# A minibinder interface on a ParB/Sulfiredoxin domain

The surface covered by the binder ran from a hydrophobic helical patch, across an acidic loop and a glycine-rich segment, to a basic edge. It belonged to a ParB/Sulfiredoxin domain-containing protein from Hyphomicrobiales, and the binder was a helical minibinder of 65 residues. All structures and changes in binding were computed, and none was checked by experiment.

Target sequence: MANVDEINRLTALGLNVITAMDVAEGKLDEAFEVARAQEKRKVDIWCKGRKNIPVALTAIWDCDPANFYLAFDGDDPSDHASTDFILIDADVTDVGGRLTYAASRDKGPWHQRYKSKSCGIAYRWLHGRGVTPPLLGEYQGQVHIVGGMHRFHLAKHYGTTRMPFLVRRAELAAVMALIPSATDTANS

Starting binder sequence: MSDAAFEAIVERLPGYYELITQQDLREYVDRRFGSSLDDDEIDDAAERLYARIGREYRELVRAAQ

Here is the predicted structure of the unmutated complex.
Amino acid sequence: MANVDEINRLTALGLNVITAMDVAEGKLDEAFEVARAQEKRKVDIWCKGRKNIPVALTAIWDCDPANFYLAFDGDDPSDHASTDFILIDADVTDVGGRLTYAASRDKGPWHQRYKSKSCGIAYRWLHGRGVTPPLLGEYQGQVHIVGGMHRFHLAKHYGTTRMPFLVRRAELAAVMALIPSATDTANS
Amino acid sequence: MSDAAFEAIVERLPGYYELITQQDLREYVDRRFGSSLDDDEIDDAAERLYARIGREYRELVRAAQ
Repeated sequence: MANVDEINRLTALGLNVITAMDVAEGKLDEAFEVARAQEKRKVDIWCKGRKNIPVALTAIWDCDPANFYLAFDGDDPSDHASTDFILIDADVTDVGGRLTYAASRDKGPWHQRYKSKSCGIAYRWLHGRGVTPPLLGEYQGQVHIVGGMHRFHLAKHYGTTRMPFLVRRAELAAVMALIPSATDTANS
Repeated sequence: MSDAAFEAIVERLPGYYELITQQDLREYVDRRFGSSLDDDEIDDAAERLYARIGREYRELVRAAQ
């Protein structure tokens, strides 16, 4: 198969085998994935070589509709149209008080179970980079965080009081009904 | 990770089982589900996927003989 030489080329650029296969099959963009892998390497080095937890951290959100497909941390952009996601703003306490059990945390974001995820988000925020807002859904009358759970809890930990969220268009009415402070930041 | 998500991952990795390591699977699960899983859940999923792919690879080798 001609794909083995391409996979070897891509792994030499820093991609793992599975990502390399997806790029070689045209499912993922090469330039994006190489840049993502290079950033991940920098983050990993930073996280291992430092013993610090930031005293202060300001959340930075990437609300560009072109990037909303990243709500699942790298879903293929062809799987999700940007128009399927609606941007809302809501109070952190309203969302946090209505979470499903699965989205709730009884440990802080720097607990050993979460620290590698929190570290990656903190790296981006400390370097002035945004992350996609968390994606919310409704489940049995509660708010679930479908993607971005670590981003939500890290922002909450550092005192964010109101933040953007993504909601799928089909779920917007249900989610808005659950969260009294939610406002649709509808397009102008 | 749900059983449906597990089986969907197994179905995406045809023909490359020999090349795939447990670390490759960990990174893949982390990429696809890492915003909703902790590190222990990702490690567990990767271990289970690796064991499953190992069984399927051995079945393919056996069937080819």

Initially, binder L13, Y16, I20, L25 and Y28 covered the patch around target I7, I18 and M21. The binder loop following helix 2 lay along target D73 and G147 to H150, while binder D30 and D38 formed salt bridges with target K117 and R113, respectively. Each mutant was made from the current lead, at first the starting design, and compared with it. All substitutions were in the binder.

## The helical patch and the acidic loop

L13→S, in the loop after helix 1, gave a far poorer predicted binder. The leucine had rested against target M21, whereas the mutant could not be placed reliably on the target. A small polar side chain probably removed hydrophobic support for the interface or for the loop itself.

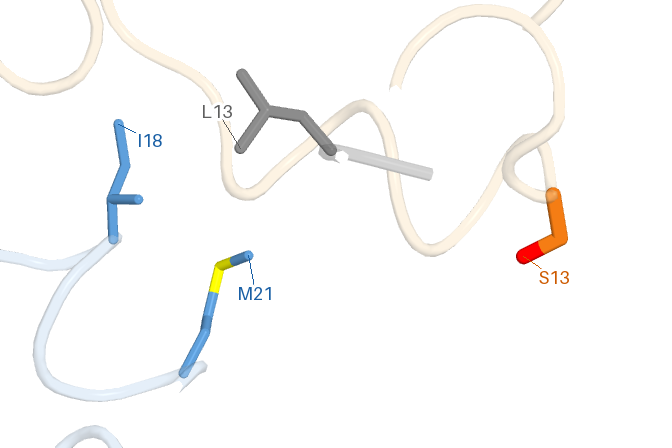
L13→S near target I18 and M21, with the mutant laid onto the earlier pose, the old side chain gray, the new one orange and target residues blue. Here and below, any dashes link polar atoms that lie close in one sampled model; the discussion ignores those that don't recur across predictions.

R32→W, in helix 2, was superior by the score and became the current lead. The arginine's salt bridge with target D75 gave way to contact with target L28 and a hydrogen bond between the backbones of W32 and target G74. Elsewhere, binder P14 and Y17 gained contacts on the helical patch as Y16 drew away. Covering nonpolar surface with an indole ring was apparently worth more than the ion pair.

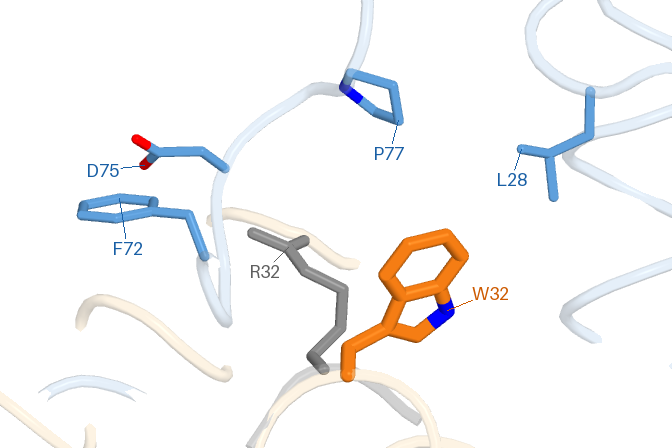
R32→W with target L28, F72, D75 and P77.

## Helix 2 and the loop along the glycine-rich segment

The loop substitution S36→A left predicted binding about the same and was not kept. Serine had only grazed target D73, V146 and M149, and alanine grazed D73 alone, suggesting that the hydroxyl had contributed little.

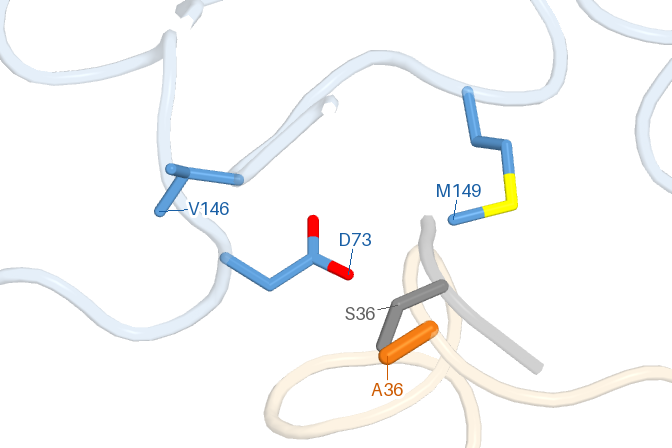
S36→A with target D73, V146 and M149.

D24→A, in helix 2, was level with the current lead by the score and was set aside. Aspartate had lain against target V17 and I18; alanine instead made a backbone hydrogen bond to target N16, and binder Y17 lost contact with target I7. The negative charge seemed dispensable here.

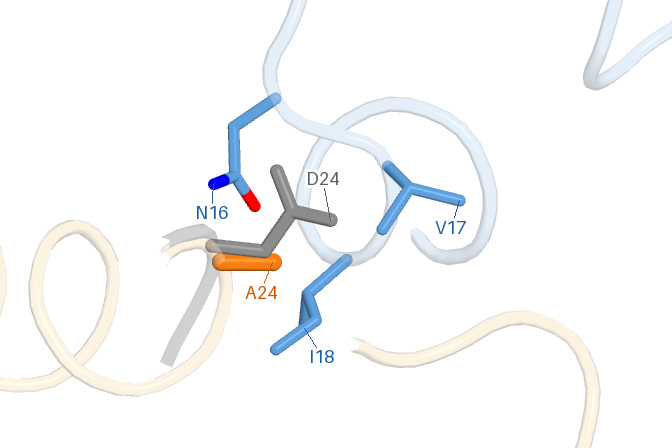
D24→A with target N16, V17 and I18.

With S35→M in the loop, the mutant was far inferior by the score. Serine had fitted against target G147 and hydrogen-bonded to target D73 and the backbones of G148 and M149. No dependable binding arrangement emerged with methionine, whose long nonpolar side chain probably could neither fit this site nor replace the hydroxyl's bonds.

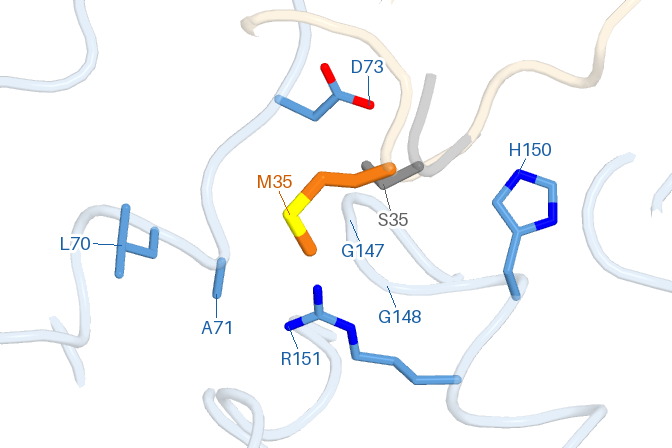
S35→M with target residues including D73, G147, G148 and R151.

D24→T produced a poorer predicted binder. Threonine touched target N16 and I18 instead of V17 and I18, and binder S35 lost its bond to the backbone of target G148. Since alanine had been tolerated, threonine's branching, often unfavorable in a helix, was a likelier cause than the loss of charge.

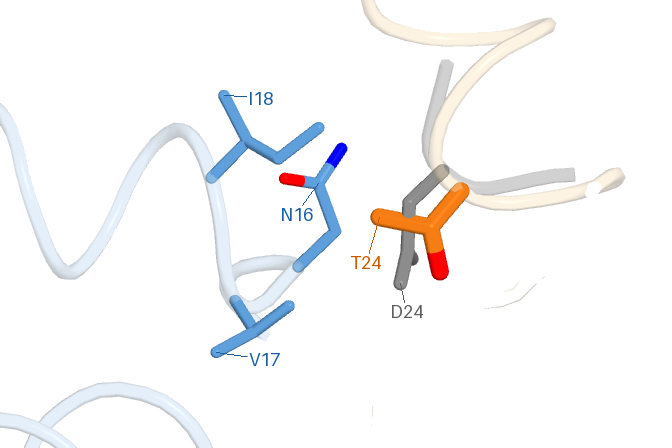
D24→T with target N16, V17 and I18.

The combination of Y28→H and F33→V in helix 2 with S36→N in the loop was inferior by the score. Histidine retained the tyrosine's contact with target I18, and position 33 remained marginal to the interface. Asparagine formed hydrogen bonds to the backbones of target I145, V146 and M149, but binder P14 and Y17 lost contacts on the helical patch. The decline could not be assigned to any one substitution.

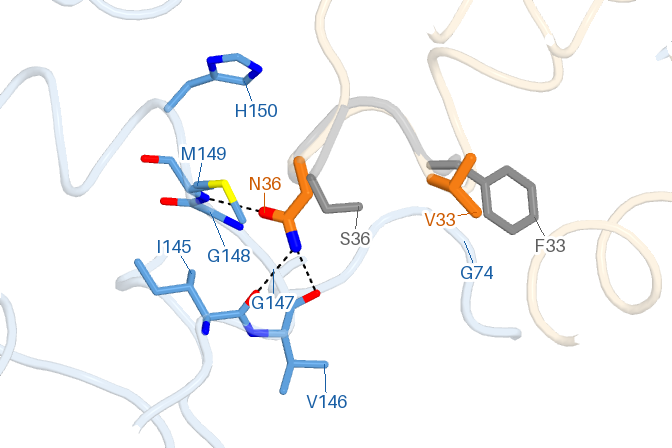
S36→N and F33→V with target G74 and I145 to H150.

F33→V, S35→D and S36→N together made neither a better nor a poorer predicted binder, so the current lead stood. Valine, like phenylalanine, only skirted the target, and asparagine again bonded to the target backbone. Aspartate lost the serine's contacts with target G147 and M149 but kept a bond to G148 and added a salt bridge with target R151. Position 35 thus accepted another short polar residue, at least in this combination.

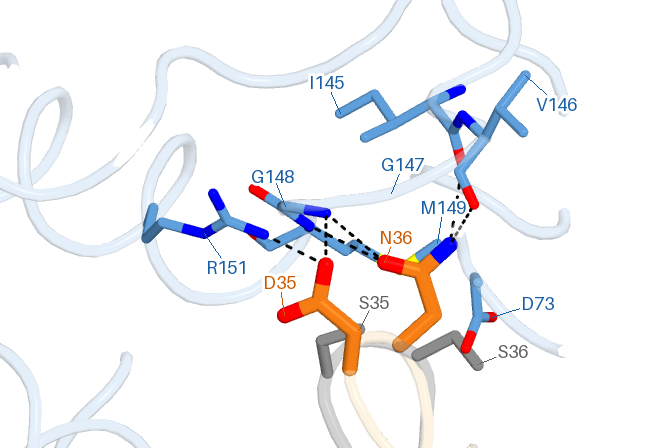
S35→D and S36→N with target D73, I145 to M149 and R151.

E27→Y, in helix 2, proved inferior by the score. Glutamate had hydrogen-bonded to target N16, whereas tyrosine merely leaned against it. The target's amide was probably better served by a flexible hydrogen-bond acceptor than by a ring.

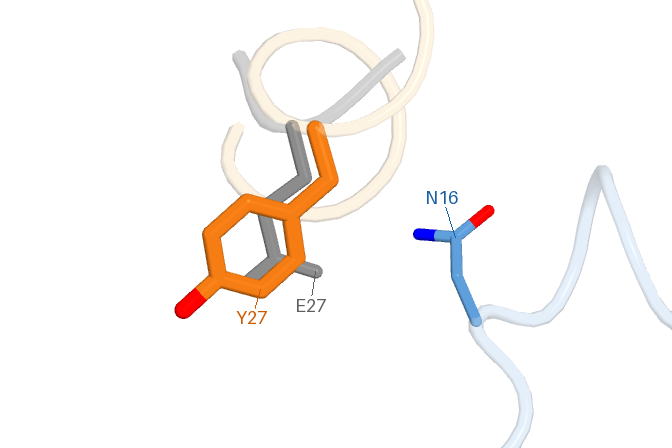
E27→Y with target N16.

## The binder's loops and their flanking helices

A mutant carrying L13→Y, R31→L and F33→Y was a poorer predicted binder. Position 13 kept its contact with target I18, and Y33 settled more closely against target D73 and G74. In helix 2, leucine removed the arginine's like-charge approach to target R36, but also its salt bridge with target E33. That loss may have mattered, as may the withdrawal of binder P14 from target I18 and D22, although the substitutions were not tested separately.

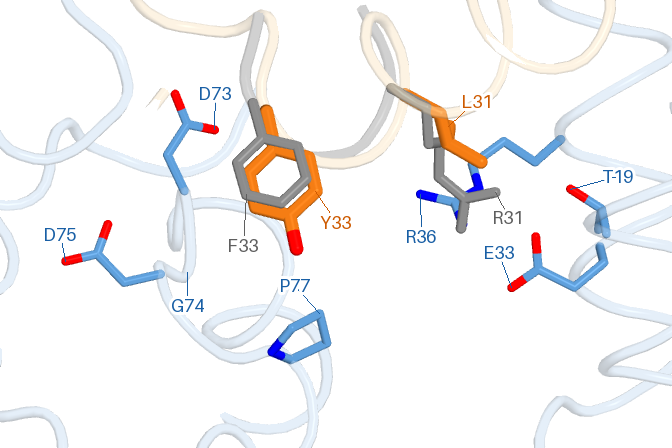
R31→L and F33→Y with target residues including E33, R36, D73 and G74.

The loop substitutions Y17→S, S36→N and L37→I yielded a better predicted binder, and all were carried into the current lead. Tyrosine had spanned target V4, I7, V17 and M21; serine touched only M21, while binder L19 moved against target V4 and I7. Asparagine bonded to the backbones of target I145, V146, G148 and M149, and isoleucine preserved the leucine's backbone bond to target H150. An amide suits exposed backbone because it both donates and accepts hydrogen bonds, but earlier mutants containing N36 had brought no gain, so it could not be credited alone.

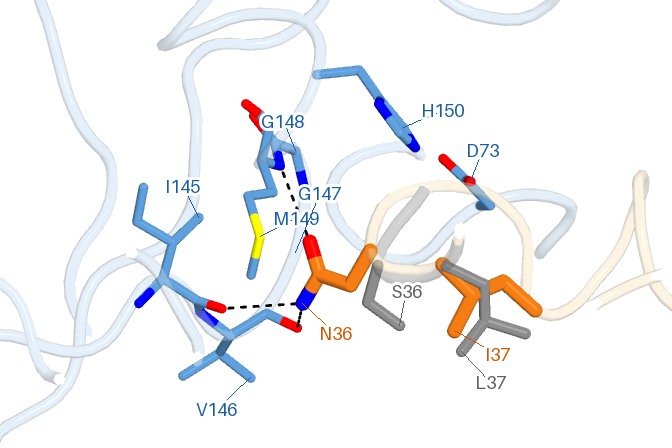
S36→N and L37→I with target D73 and I145 to H150.

By the score, Y28→I was inferior. Both side chains reached target I18, but binder L19 lost its hold on target V4 and I7, even as binder L13 regained I18. The large tyrosine ring may have helped seat the binder on the patch, a reading consistent with the earlier mutant containing H28.

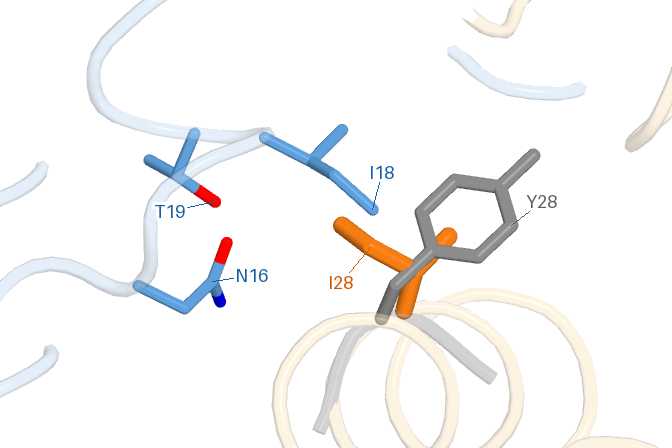
Y28→I with target N16, I18 and T19.

I37→L, which restored the original loop residue, was superior by the score and became the current lead. The backbone bond to target H150 was unchanged, while nearby binder D39 gained contact with target R113 and a hydrogen bond to the backbone of target S116. Leucine, which branches farther from the main chain, may have let the start of helix 3 settle closer. The earlier gain therefore appeared to come from Y17→S, S36→N or both.

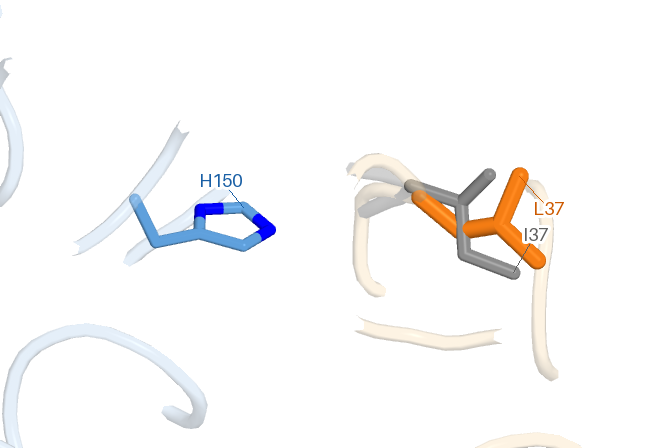
I37→L with target H150.

R12→H, in helix 1, resulted in a poorer predicted binder. Arginine had only brushed target G74, whereas histidine lay against it and bonded to its backbone. Binder F33 and S35 also gained contacts, but others were lost, between binder W32 and target G74, binder S35 and target D73, and binder D39 and target R113. This mixed exchange did not clearly explain the outcome.

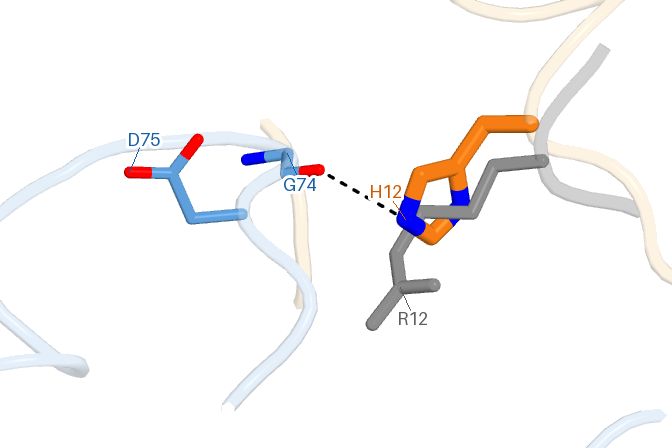
R12→H with target G74 and D75.

Y16→E, in the loop after helix 1, was inferior by the score. Tyrosine had scarcely reached target M21, and glutamate made similarly faint contact with target M1 and M21. However, binder L19 separated from target I7, and binder I20 from target V17, suggesting that a charge beside the hydrophobic patch had disturbed the loop.

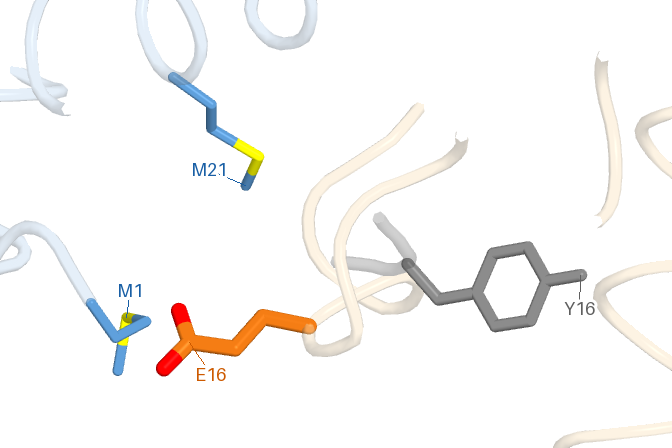
Y16→E with target M1 and M21.

## The interface as a whole

The best design was the current lead obtained with I37→L. It differed from the start by Y17→S, R32→W and S36→N, and was a far better predicted binder, with a confidently modelled interface.

Final binder sequence: MSDAAFEAIVERLPGYSELITQQDLREYVDRWFGSNLDDDEIDDAAERLYARIGREYRELVRAAQ

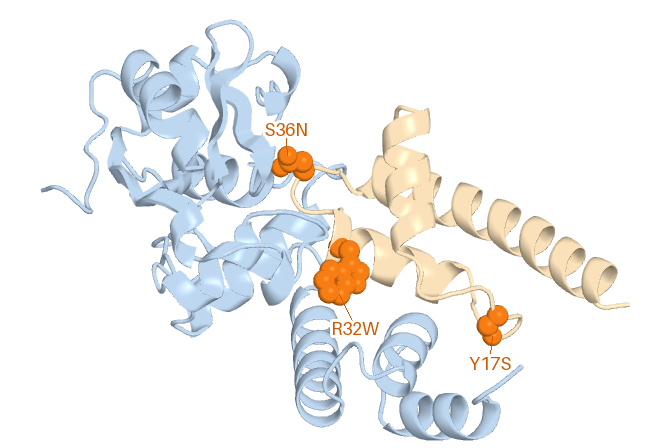
The final complex, with the target pale blue, the binder pale orange and side chains that differ from the start as orange spheres.

The predictions favored hydrophobic cover over target V4, I7, V17, I18 and M21, supplied by binder P14, L19, I20, L25 and Y28, together with tryptophan at binder position 32 against target L28. Along target D73 and the glycine-rich segment, they favored a short polar residue at binder position 35 and leucine over isoleucine at 37. Binder N36 and S17 were beneficial as a pair. Polar partners completed the interface: binder E27 with target N16, binder R31 with target E33, and acidic binder D30, D38 and D39 along the target's basic edge.

The predictions weighed most heavily against serine at binder position 13 and methionine at 35. They also disfavored β-branched residues at 24, 28 and 37, histidine at 12, glutamate at 16 and tyrosine at 27. Several of these kept or added a local contact while others were lost at a distance, so a substitution was best judged by its predicted effect on the whole interface.